The binder covers a patch of strands and loops, rich in arginine, on a type II toxin-antitoxin system PemK/MazF family toxin from Aureimonas. It is a 66-residue minibinder that meets this surface mainly through its second and third helices. All structures and binding effects here are computed, not measured.

Target sequence: MLTAISSATLLRRSPSGTAKRTRRATPIFRRGDIVRVPFPFVETNRTRNRPGLVVSNGTTSSRFGLLWVVMITGAGHEPWPEDVDVGPSHADFGLAIPSRIRVAKIAAISASQASLVGQIDKTILDAVMKRVRAIVGLD

Starting binder: MSLEELFEELLETVDDDTLYEAIDTAFDKWLKENGVSENDEVADNLFDDGMYKARKVVAERKAARQ

Predicted starting complex, target first:
């Protein structure tokens, strides 16, 4: 199999997946994608590249060029009530260290600044979305 | 010098109002000097620990002035 998969484009999973011959297009990300993005740090008024989980739908990315991303952090930090543990399969999702999804830390990020790292499994995604619903008052 | 040792030194020597920026700047310098990618998740995790400790120190010093 090919590591020629750039960003999210080859995960489009179309049989034709025939990529453009053009410069890398802005990928279309969807809920469940793990991306690396410039995540804001209020203490410095700057960003740092961090892994994050896309919780917005693909329409947000394709129509507005925006992602809603919750931060992923190392599992060794003090847990927050809304954290979802990634579990022992973190490497399969493209995460190099044991990790937690910190659902309470959400940002709107330009899709053009994101690069694909992997995909979370459905069980973990469902747990995250349950927390998102609770945080926004739709539980 | 390890990244943890660098941050502990900054926590001890840098004023509260410049501490976060000092950590941020020192981290970039450390990455460059040690050939570590800015996408290295282990280094990023240590940076987050440093910032967590900095927030704690600043809060403690602020409380002590009251």
């Amino acid at each position: 199999m090919l590591t020629a998969i750039s960003s999210a484009t080859l995960l489009r999973r179309s049989p034709s997946g025939t990529a453009k011959r053009t410069r890398r297009a802005t990928p279309i990300f969807r809920r469940g994608d793990i991306v690396r993005v410039p995540f804001p740090f209020v203490e410095t008024n700057r960003t740092r590249n961090r892994p994050g989980l896309v919780v917005s739908n693909g329409t947000t990315s394709s129509r507005f060029g925006l992602l809603w991303v919750v931060m992923i952090t190392g599992a060794g930090h003090e847990p927050w009530p809304e954290d979802v543990d990634v579990g022992p399969s973190h490497a399969d999702f493209g995460l190099a260290i044991p990790s937690r999804i910190r659902v309470a830390k959400i940002a709107a990020i330009s899709a053009s600044q994101a690069s694909l790292v992997g995909q979370i499994d459905k069980t973990i995604l469902d747990a995250v979305m349950k927390r998102v619903r609770a945080i926004v008052g739709l539980d | 010098m390890s990244l943890e040792e660098l941050f502990e030194e900054l926590l001890e020597t840098v004023d509260d109002d410049t501490l976060y920026e000092a950590i941020d700047t020192a981290f970039d310098k450390w990455l460059k000097e040690n050939g570590v990618s800015e996408n290295d998740e282990v280094a990023d995790n240590l940076f987050d620990d440093g910032m967590y400790k900095a927030r704690k120190v600043v809060a403690e010093r602020k409380a002590a002035r009251q």

Each variant is compared with the parent sequence, the best design so far. Substitutions always refer to the binder.

## Positions 20 and 49

Binder Tyr20, in helix 2, rests against target Glu43, while Asp49, in helix 3, grazes target His77. Which direction does predicted affinity move with Y20V+D49N?

Sharply downward, with no reliable bound structure. Valine may be a poor stand-in for the ring, though either substitution could be responsible.

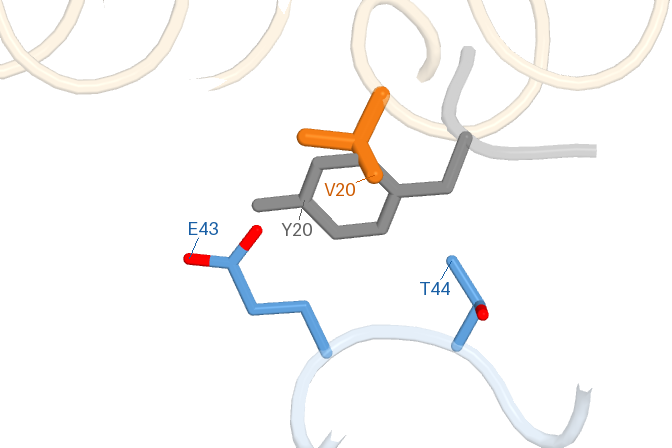
Y20V near target Glu43 and Thr44, with the old side chain gray, the new one orange and target residues blue. Throughout, dashed lines are the polar contacts of just the one model drawn; the text follows the consensus of the predictions, so the two can differ.

## Positions 51 and 55

Met51 and Arg55, in binder helix 3, both touch target Glu43, the arginine forming a salt bridge. Is modelled binding stronger or weaker with M51K+R55H?

Much weaker, and the binder's placement becomes uncertain. Nonpolar packing and charge pairing may both suffer.

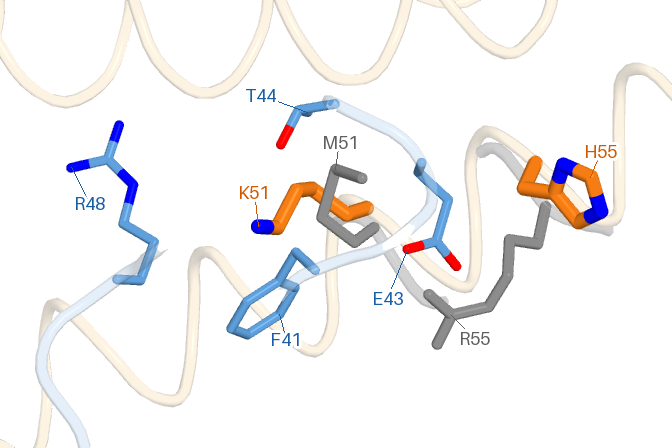
M51K+R55H overlaid on the parent's pose, with target Phe41, Glu43, Thr44 and Arg48.

## Positions 28 and 45

Binder Asp28, in helix 2, pairs with target Arg48; Asn45, in helix 3, hydrogen-bonds to target His77 and touches Ile97. Might D28Q+N45L make a weaker predicted binder?

Yes, far weaker, with no dependable complex. Glutamine lacks the charge and leucine the hydrogen-bonding group, and either loss could matter.

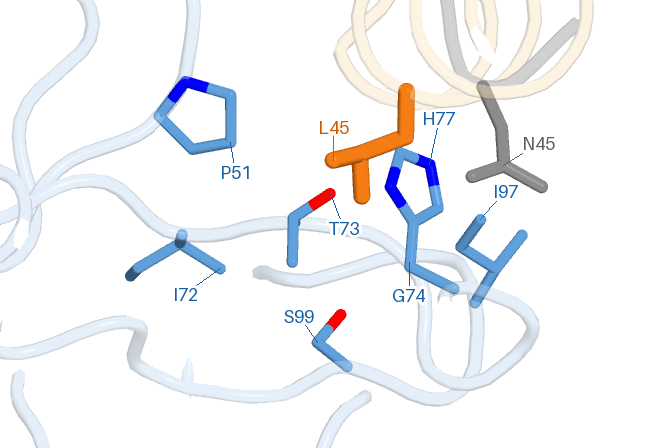
N45L among target Pro51, Ile72, Thr73, Gly74, His77, Ile97 and Ser99.

## Positions 39 and 49

Asn39, in a binder loop, lies against target Arg36, and binder Asp49 skims target His77. Does N39L+D49N help predicted binding, hurt it, or neither?

It hurts badly, leaving no trustworthy pose. Leucine may suit the charged neighbor poorly, but its effect is not isolated.

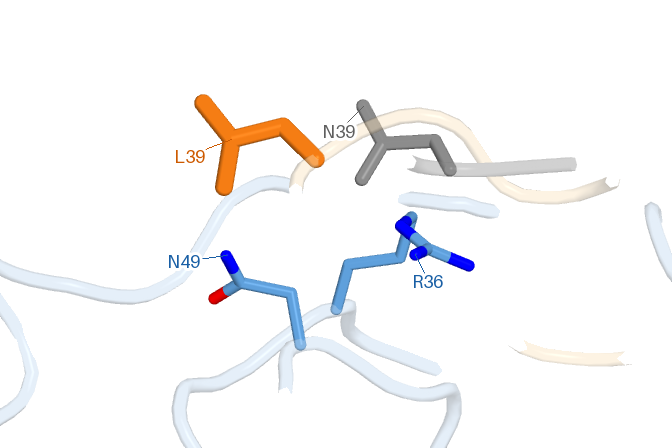
N39L beside target Arg36 and Asn49.

## Position 20

Binder Tyr20 leans on target Glu43. Which way does computed affinity go with Y20A?

Steeply downward, and no clear binding arrangement emerges. Alanine removes the whole ring, suggesting that its broad packing surface helps seat helix 2.

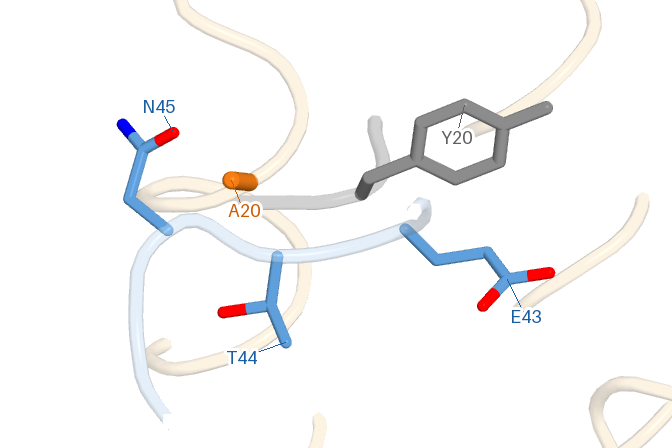
Y20A with target Glu43, Thr44 and Asn45.

## Positions 28 and 51

Binder Asp28 forms a salt bridge with target Arg48, and binder Met51 meets target Glu43. Which word fits the expected binding of D28E+M51S, stronger or weaker?

Weaker, by a wide margin, with the pose unresolved. Glutamate keeps the charge but reaches farther, while serine gives up most of methionine's bulk; either could spoil the fit.

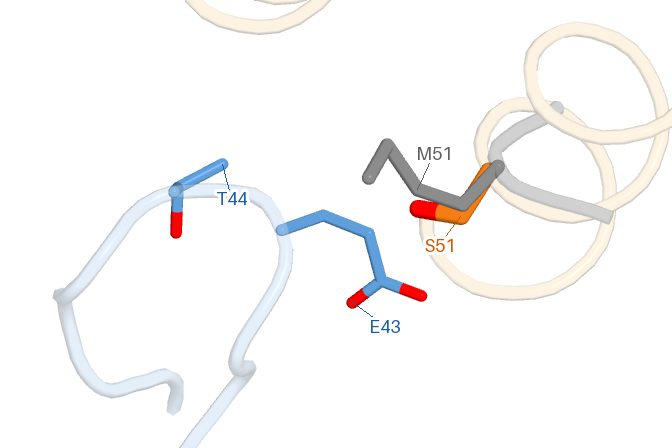
M51S superimposed on the parent's pose, near target Glu43 and Thr44.

## Position 55

Binder Arg55 lies along target Glu43 and pairs with its charge. Is R55F predicted to weaken binding?

Yes, greatly, and the binder cannot be placed reliably. Phenylalanine offers bulk without positive charge, so the salt bridge probably matters in this parent sequence.

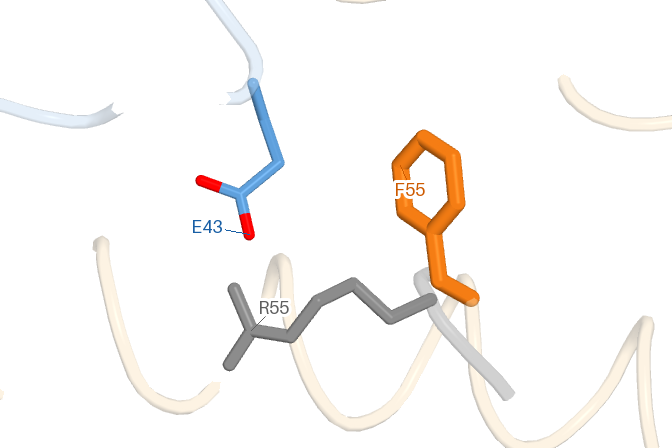
R55F laid onto the parent's pose beside target Glu43.

## Position 38

Glu38, in the binder's loop, only brushes target Asn49. Is E38F helpful, harmful or neutral for modelled binding?

Very harmful, with no convincing complex. So faint an original contact does not explain the loss.

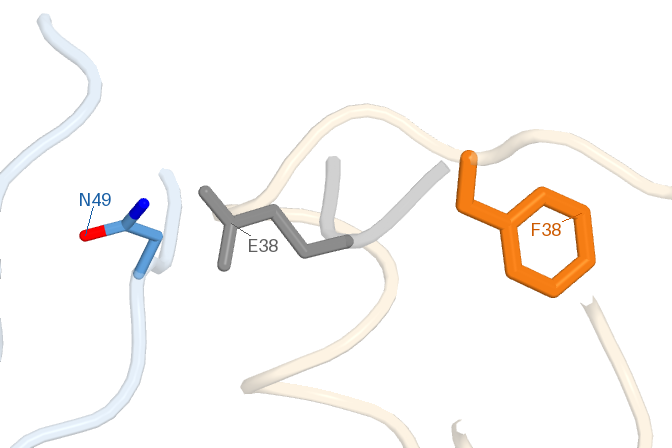
E38F overlaid on the parent's pose near target Asn49.

## Positions 41 and 49

Glu41, in binder helix 3, lies against target Leu95, Ala96 and Ile97 and hydrogen-bonds to the Ala96 backbone. Binder Asp49 grazes target His77. Where does predicted affinity move with E41D+D49E?

Nowhere much, and the parent sequence stays. Asp41 forms a salt bridge with target Arg36 and still touches Ala96 and Ile97, while Glu49 contacts and hydrogen-bonds to target His77. Binder Asn39 gains a hydrogen bond to target Asn49, but binder Phe47 leaves target Arg48. Gains and losses may cancel.

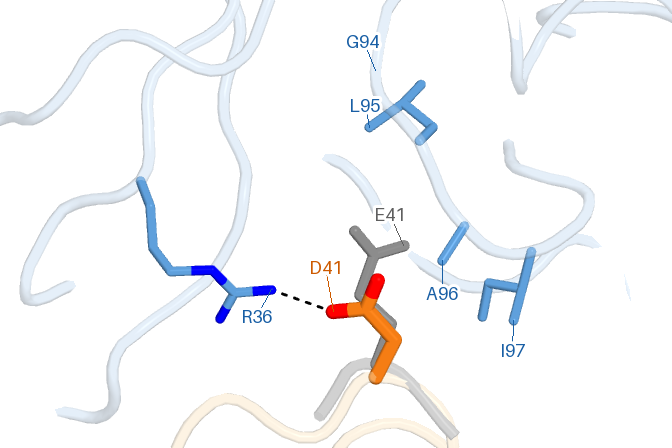
E41D with target Arg36, Gly94, Leu95, Ala96 and Ile97.

## Position 39

Binder Asn39 sits against target Arg36. Stronger or weaker: how is N39Y expected to bind?

Weaker, with an uncertain pose. Together with the earlier leucine variant, this hints that a small polar residue suits the loop here.

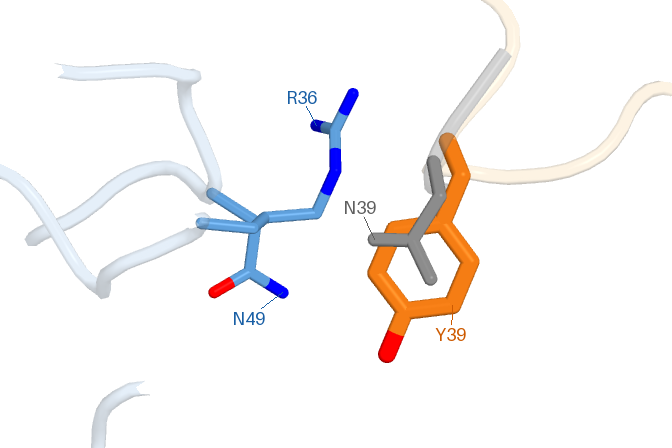
N39Y beside target Arg36 and Asn49.

## Position 41

Binder Glu41 contacts the target loop from Leu95 to Ile97. Would E41D alone weaken computed binding?

No, it is about equivalent, and is not carried forward. Asp41 loses target Leu95 but keeps the Ala96 backbone hydrogen bond, touches Ala96 and Ile97, and pairs with Arg36. Binder Asn39 again bonds to target Asn49. Either acid length seems to fit.

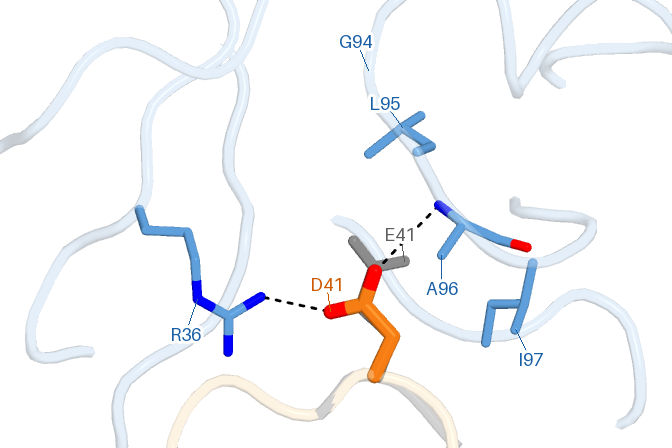
E41D alone, among target Arg36, Gly94, Leu95, Ala96 and Ile97.

## Position 52

Tyr52, in binder helix 3, hydrogen-bonds to target Glu78. Does Y52D help, hurt or leave predicted binding alone?

It helps greatly, and this variant becomes the parent sequence. Asp52 touches and hydrogen-bonds to target Trp80 and forms a salt bridge with target Arg102. Binder Asn45 now meets target Gly74 and bonds to its backbone, and binder Asp48 bonds to target Thr73, although binder Arg55 stops packing against target Glu43. The short acid probably complements the arginine while letting helix 3 settle closer.

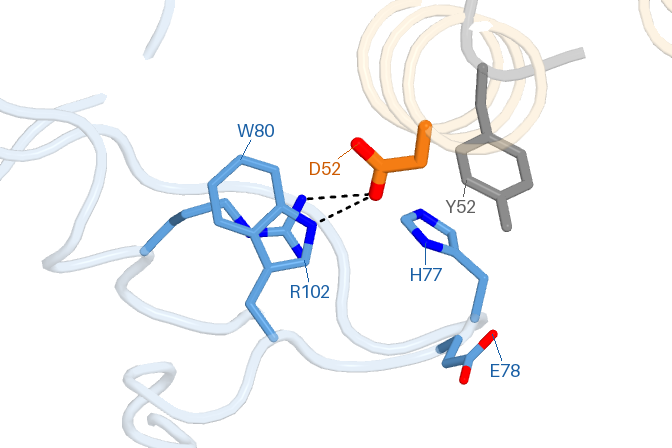
Y52D with target His77, Glu78, Trp80 and Arg102.

## Position 52 again

Binder Asp52 engages target Trp80 and Arg102. In which direction does D52I send modelled affinity?

Far downward. Ile52 rests on target His77 instead, and binder Asp49 gains a hydrogen bond to that histidine, but the recently gained contacts with target Thr73 and Gly74 vanish. Aspartate's advantage therefore seems to involve its charge and hydrogen bonding, beyond being smaller than tyrosine.

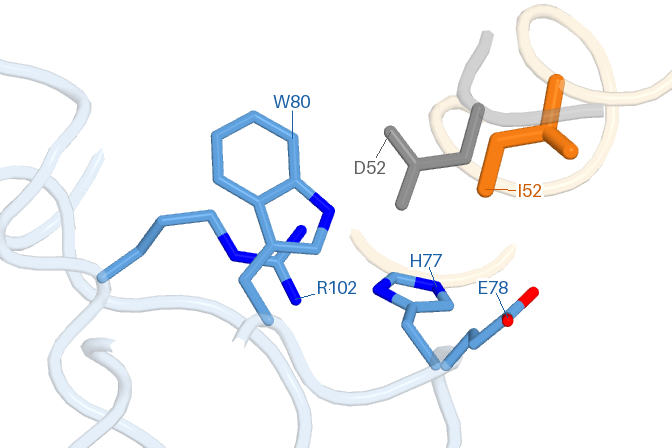
D52I with target His77, Glu78, Trp80 and Arg102.

## Position 51

Binder Met51 presses against target Glu43. Does M51N come out stronger or weaker in predicted binding?

Weaker. Asn51 makes only glancing contact with target Phe41, and binder Asp44 loses a salt bridge to target Arg36. Methionine's long nonpolar chain likely fills space that a short amide cannot.

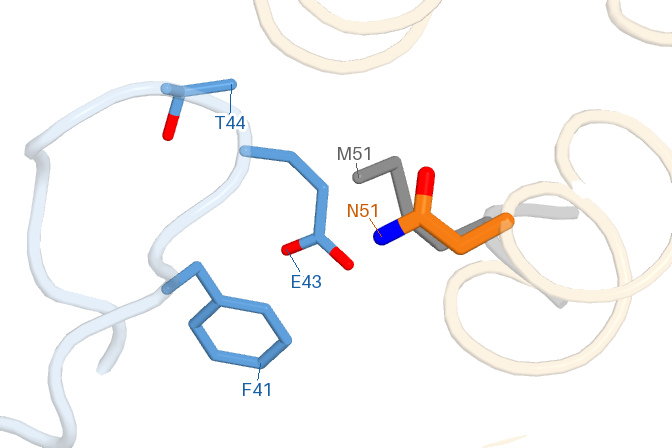
M51N near target Phe41, Glu43 and Thr44.

## Positions 20 and 45

Binder Tyr20 touches target Glu43, while binder Asn45 contacts target Gly74 and hydrogen-bonds to its backbone and to His77. Might Y20H+N45S weaken expected binding?

No, it is predicted to be stronger, in fact, and both substitutions join the parent sequence. His20 still lies against target Glu43, perhaps because it keeps a flat ring, unlike valine or alanine. Ser45 retains the bond to target His77, which a leucine side chain cannot make, but gives up Gly74. Target Arg36 loses hydrogen bonds with binder Asn39 and a salt bridge with binder Asp44. These contacts do not explain the gain, and neither substitution can be credited alone.

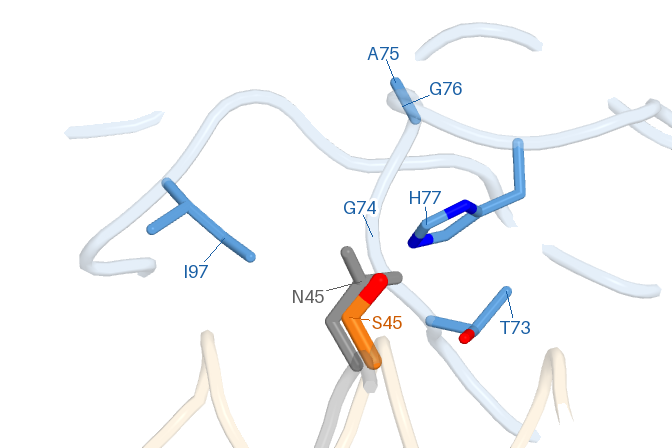
N45S among target Thr73, Gly74, Ala75, Gly76, His77 and Ile97.

## Position 27

Phe27, in binder helix 2, lies against target Arg48. How does F27M rate for computed binding: helpful, harmful or neutral?

Severely harmful, with no reliable placement. An aromatic face can interact favorably with arginine's flat, charged end, and flexible methionine probably reproduces that poorly.

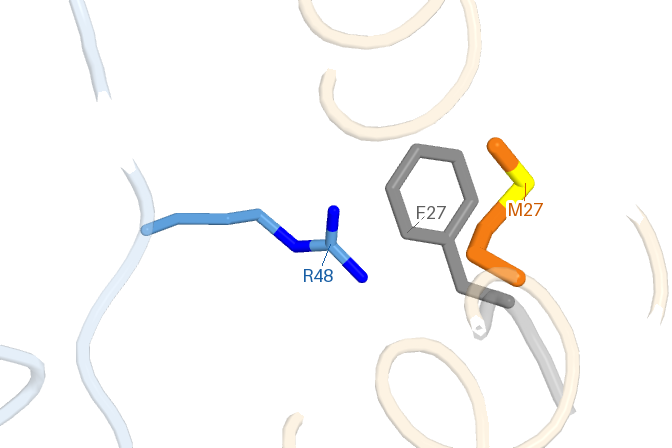
F27M beside target Arg48.

## Position 48

Asp48, in binder helix 3, pairs with target Arg50 and hydrogen-bonds to target Thr73. Which way does predicted affinity shift with D48P?

A long way down, and the bound structure is uncertain. Proline can make neither side-chain interaction and, lacking a backbone amide hydrogen, may also distort the helix.

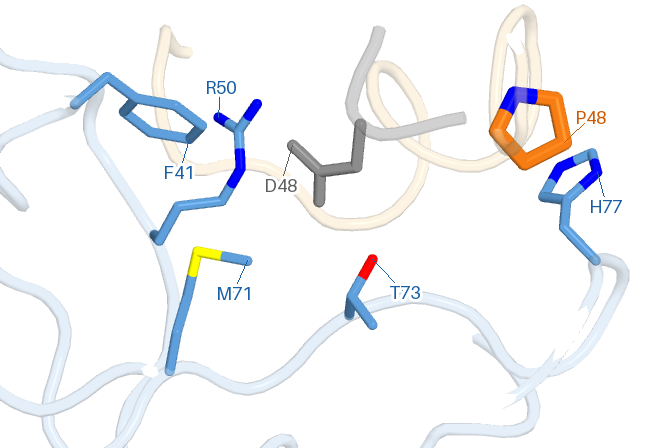
D48P laid onto the parent's pose, with target Phe41, Arg50, Met71, Thr73 and His77.

## Positions 27 and 51

Binder Phe27 and Met51 touch target Arg48 and Glu43, respectively. Is F27Y+M51F a stronger or weaker binder in the prediction?

Much weaker, without a dependable pose. The added hydroxyl or the rigid new ring could crowd the interface, but their effects cannot be separated.

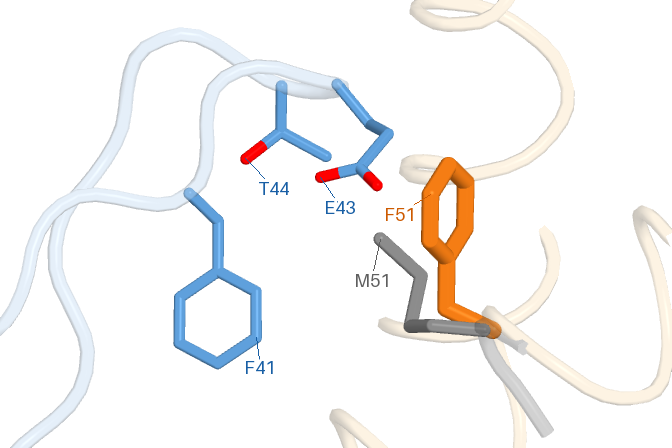
M51F superimposed on the parent's pose, with target Phe41, Glu43 and Thr44.

## Positions 47 and 55

Phe47, in binder helix 3, nestles against target Phe41 and Arg48, while binder Arg55 now just brushes target Trp80. Would F47R+R55V weaken modelled binding?

Yes, drastically, leaving no credible complex. Replacing the ring with a positive charge beside target arginines is a plausible cause, though valine may also destabilize the helix.

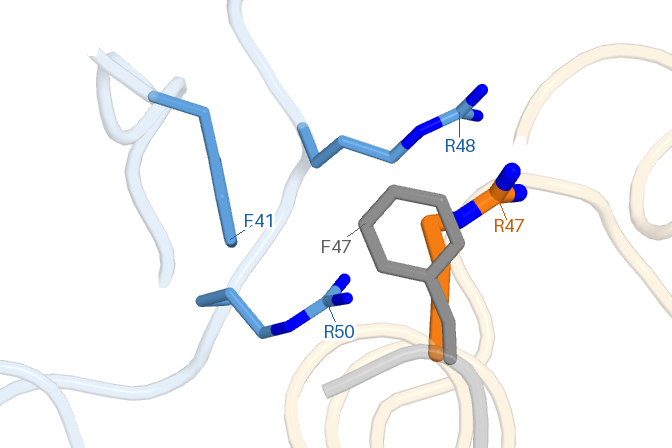
F47R overlaid on the parent's pose, with target Phe41, Arg48 and Arg50.

## The resulting design

Which design comes out best?

The one carrying Y20H+N45S+Y52D, predicted to bind far better than the starting binder.

Its sequence: MSLEELFEELLETVDDDTLHEAIDTAFDKWLKENGVSENDEVADSLFDDGMDKARKVVAERKAARQ

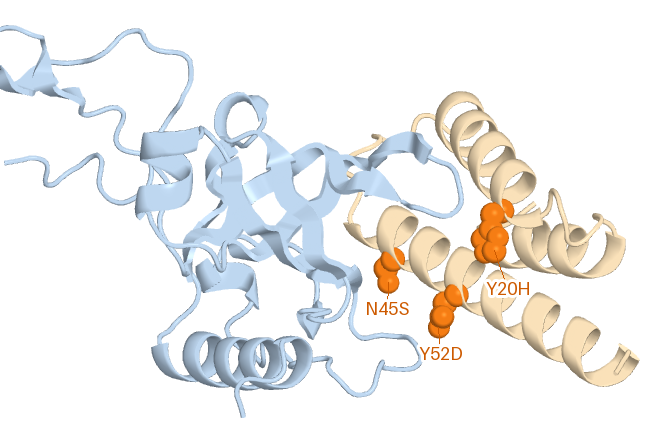
The whole final complex, with the target pale blue, the binder pale orange and the side chains of Y20H+N45S+Y52D as orange spheres.

## What does this target want from a binder?

The predictions favor acids facing the target's arginines: binder Asp24 with target Arg46 and Arg48, Asp28 with target Arg48, and Asp44 and Asp48 with target Arg50. Either glutamate or aspartate serves at binder position 41, near target Arg36 and Ala96. The clearest single gain comes from aspartate at position 52, beside target Trp80.

Around those charges, they favor binder phenylalanines at 27 and 47 against target Arg48, with a ring at 20 and methionine at 51 against target Glu43. Small polar side chains appear to suit binder positions 39 and 45, though the evidence for 45 and 47 comes only from paired substitutions.

They argue against trimming the binder's packing residues, placing proline within helix 3, adding aromatics at loop positions 38 and 39, or putting hydrophobic side chains at 52 and 55.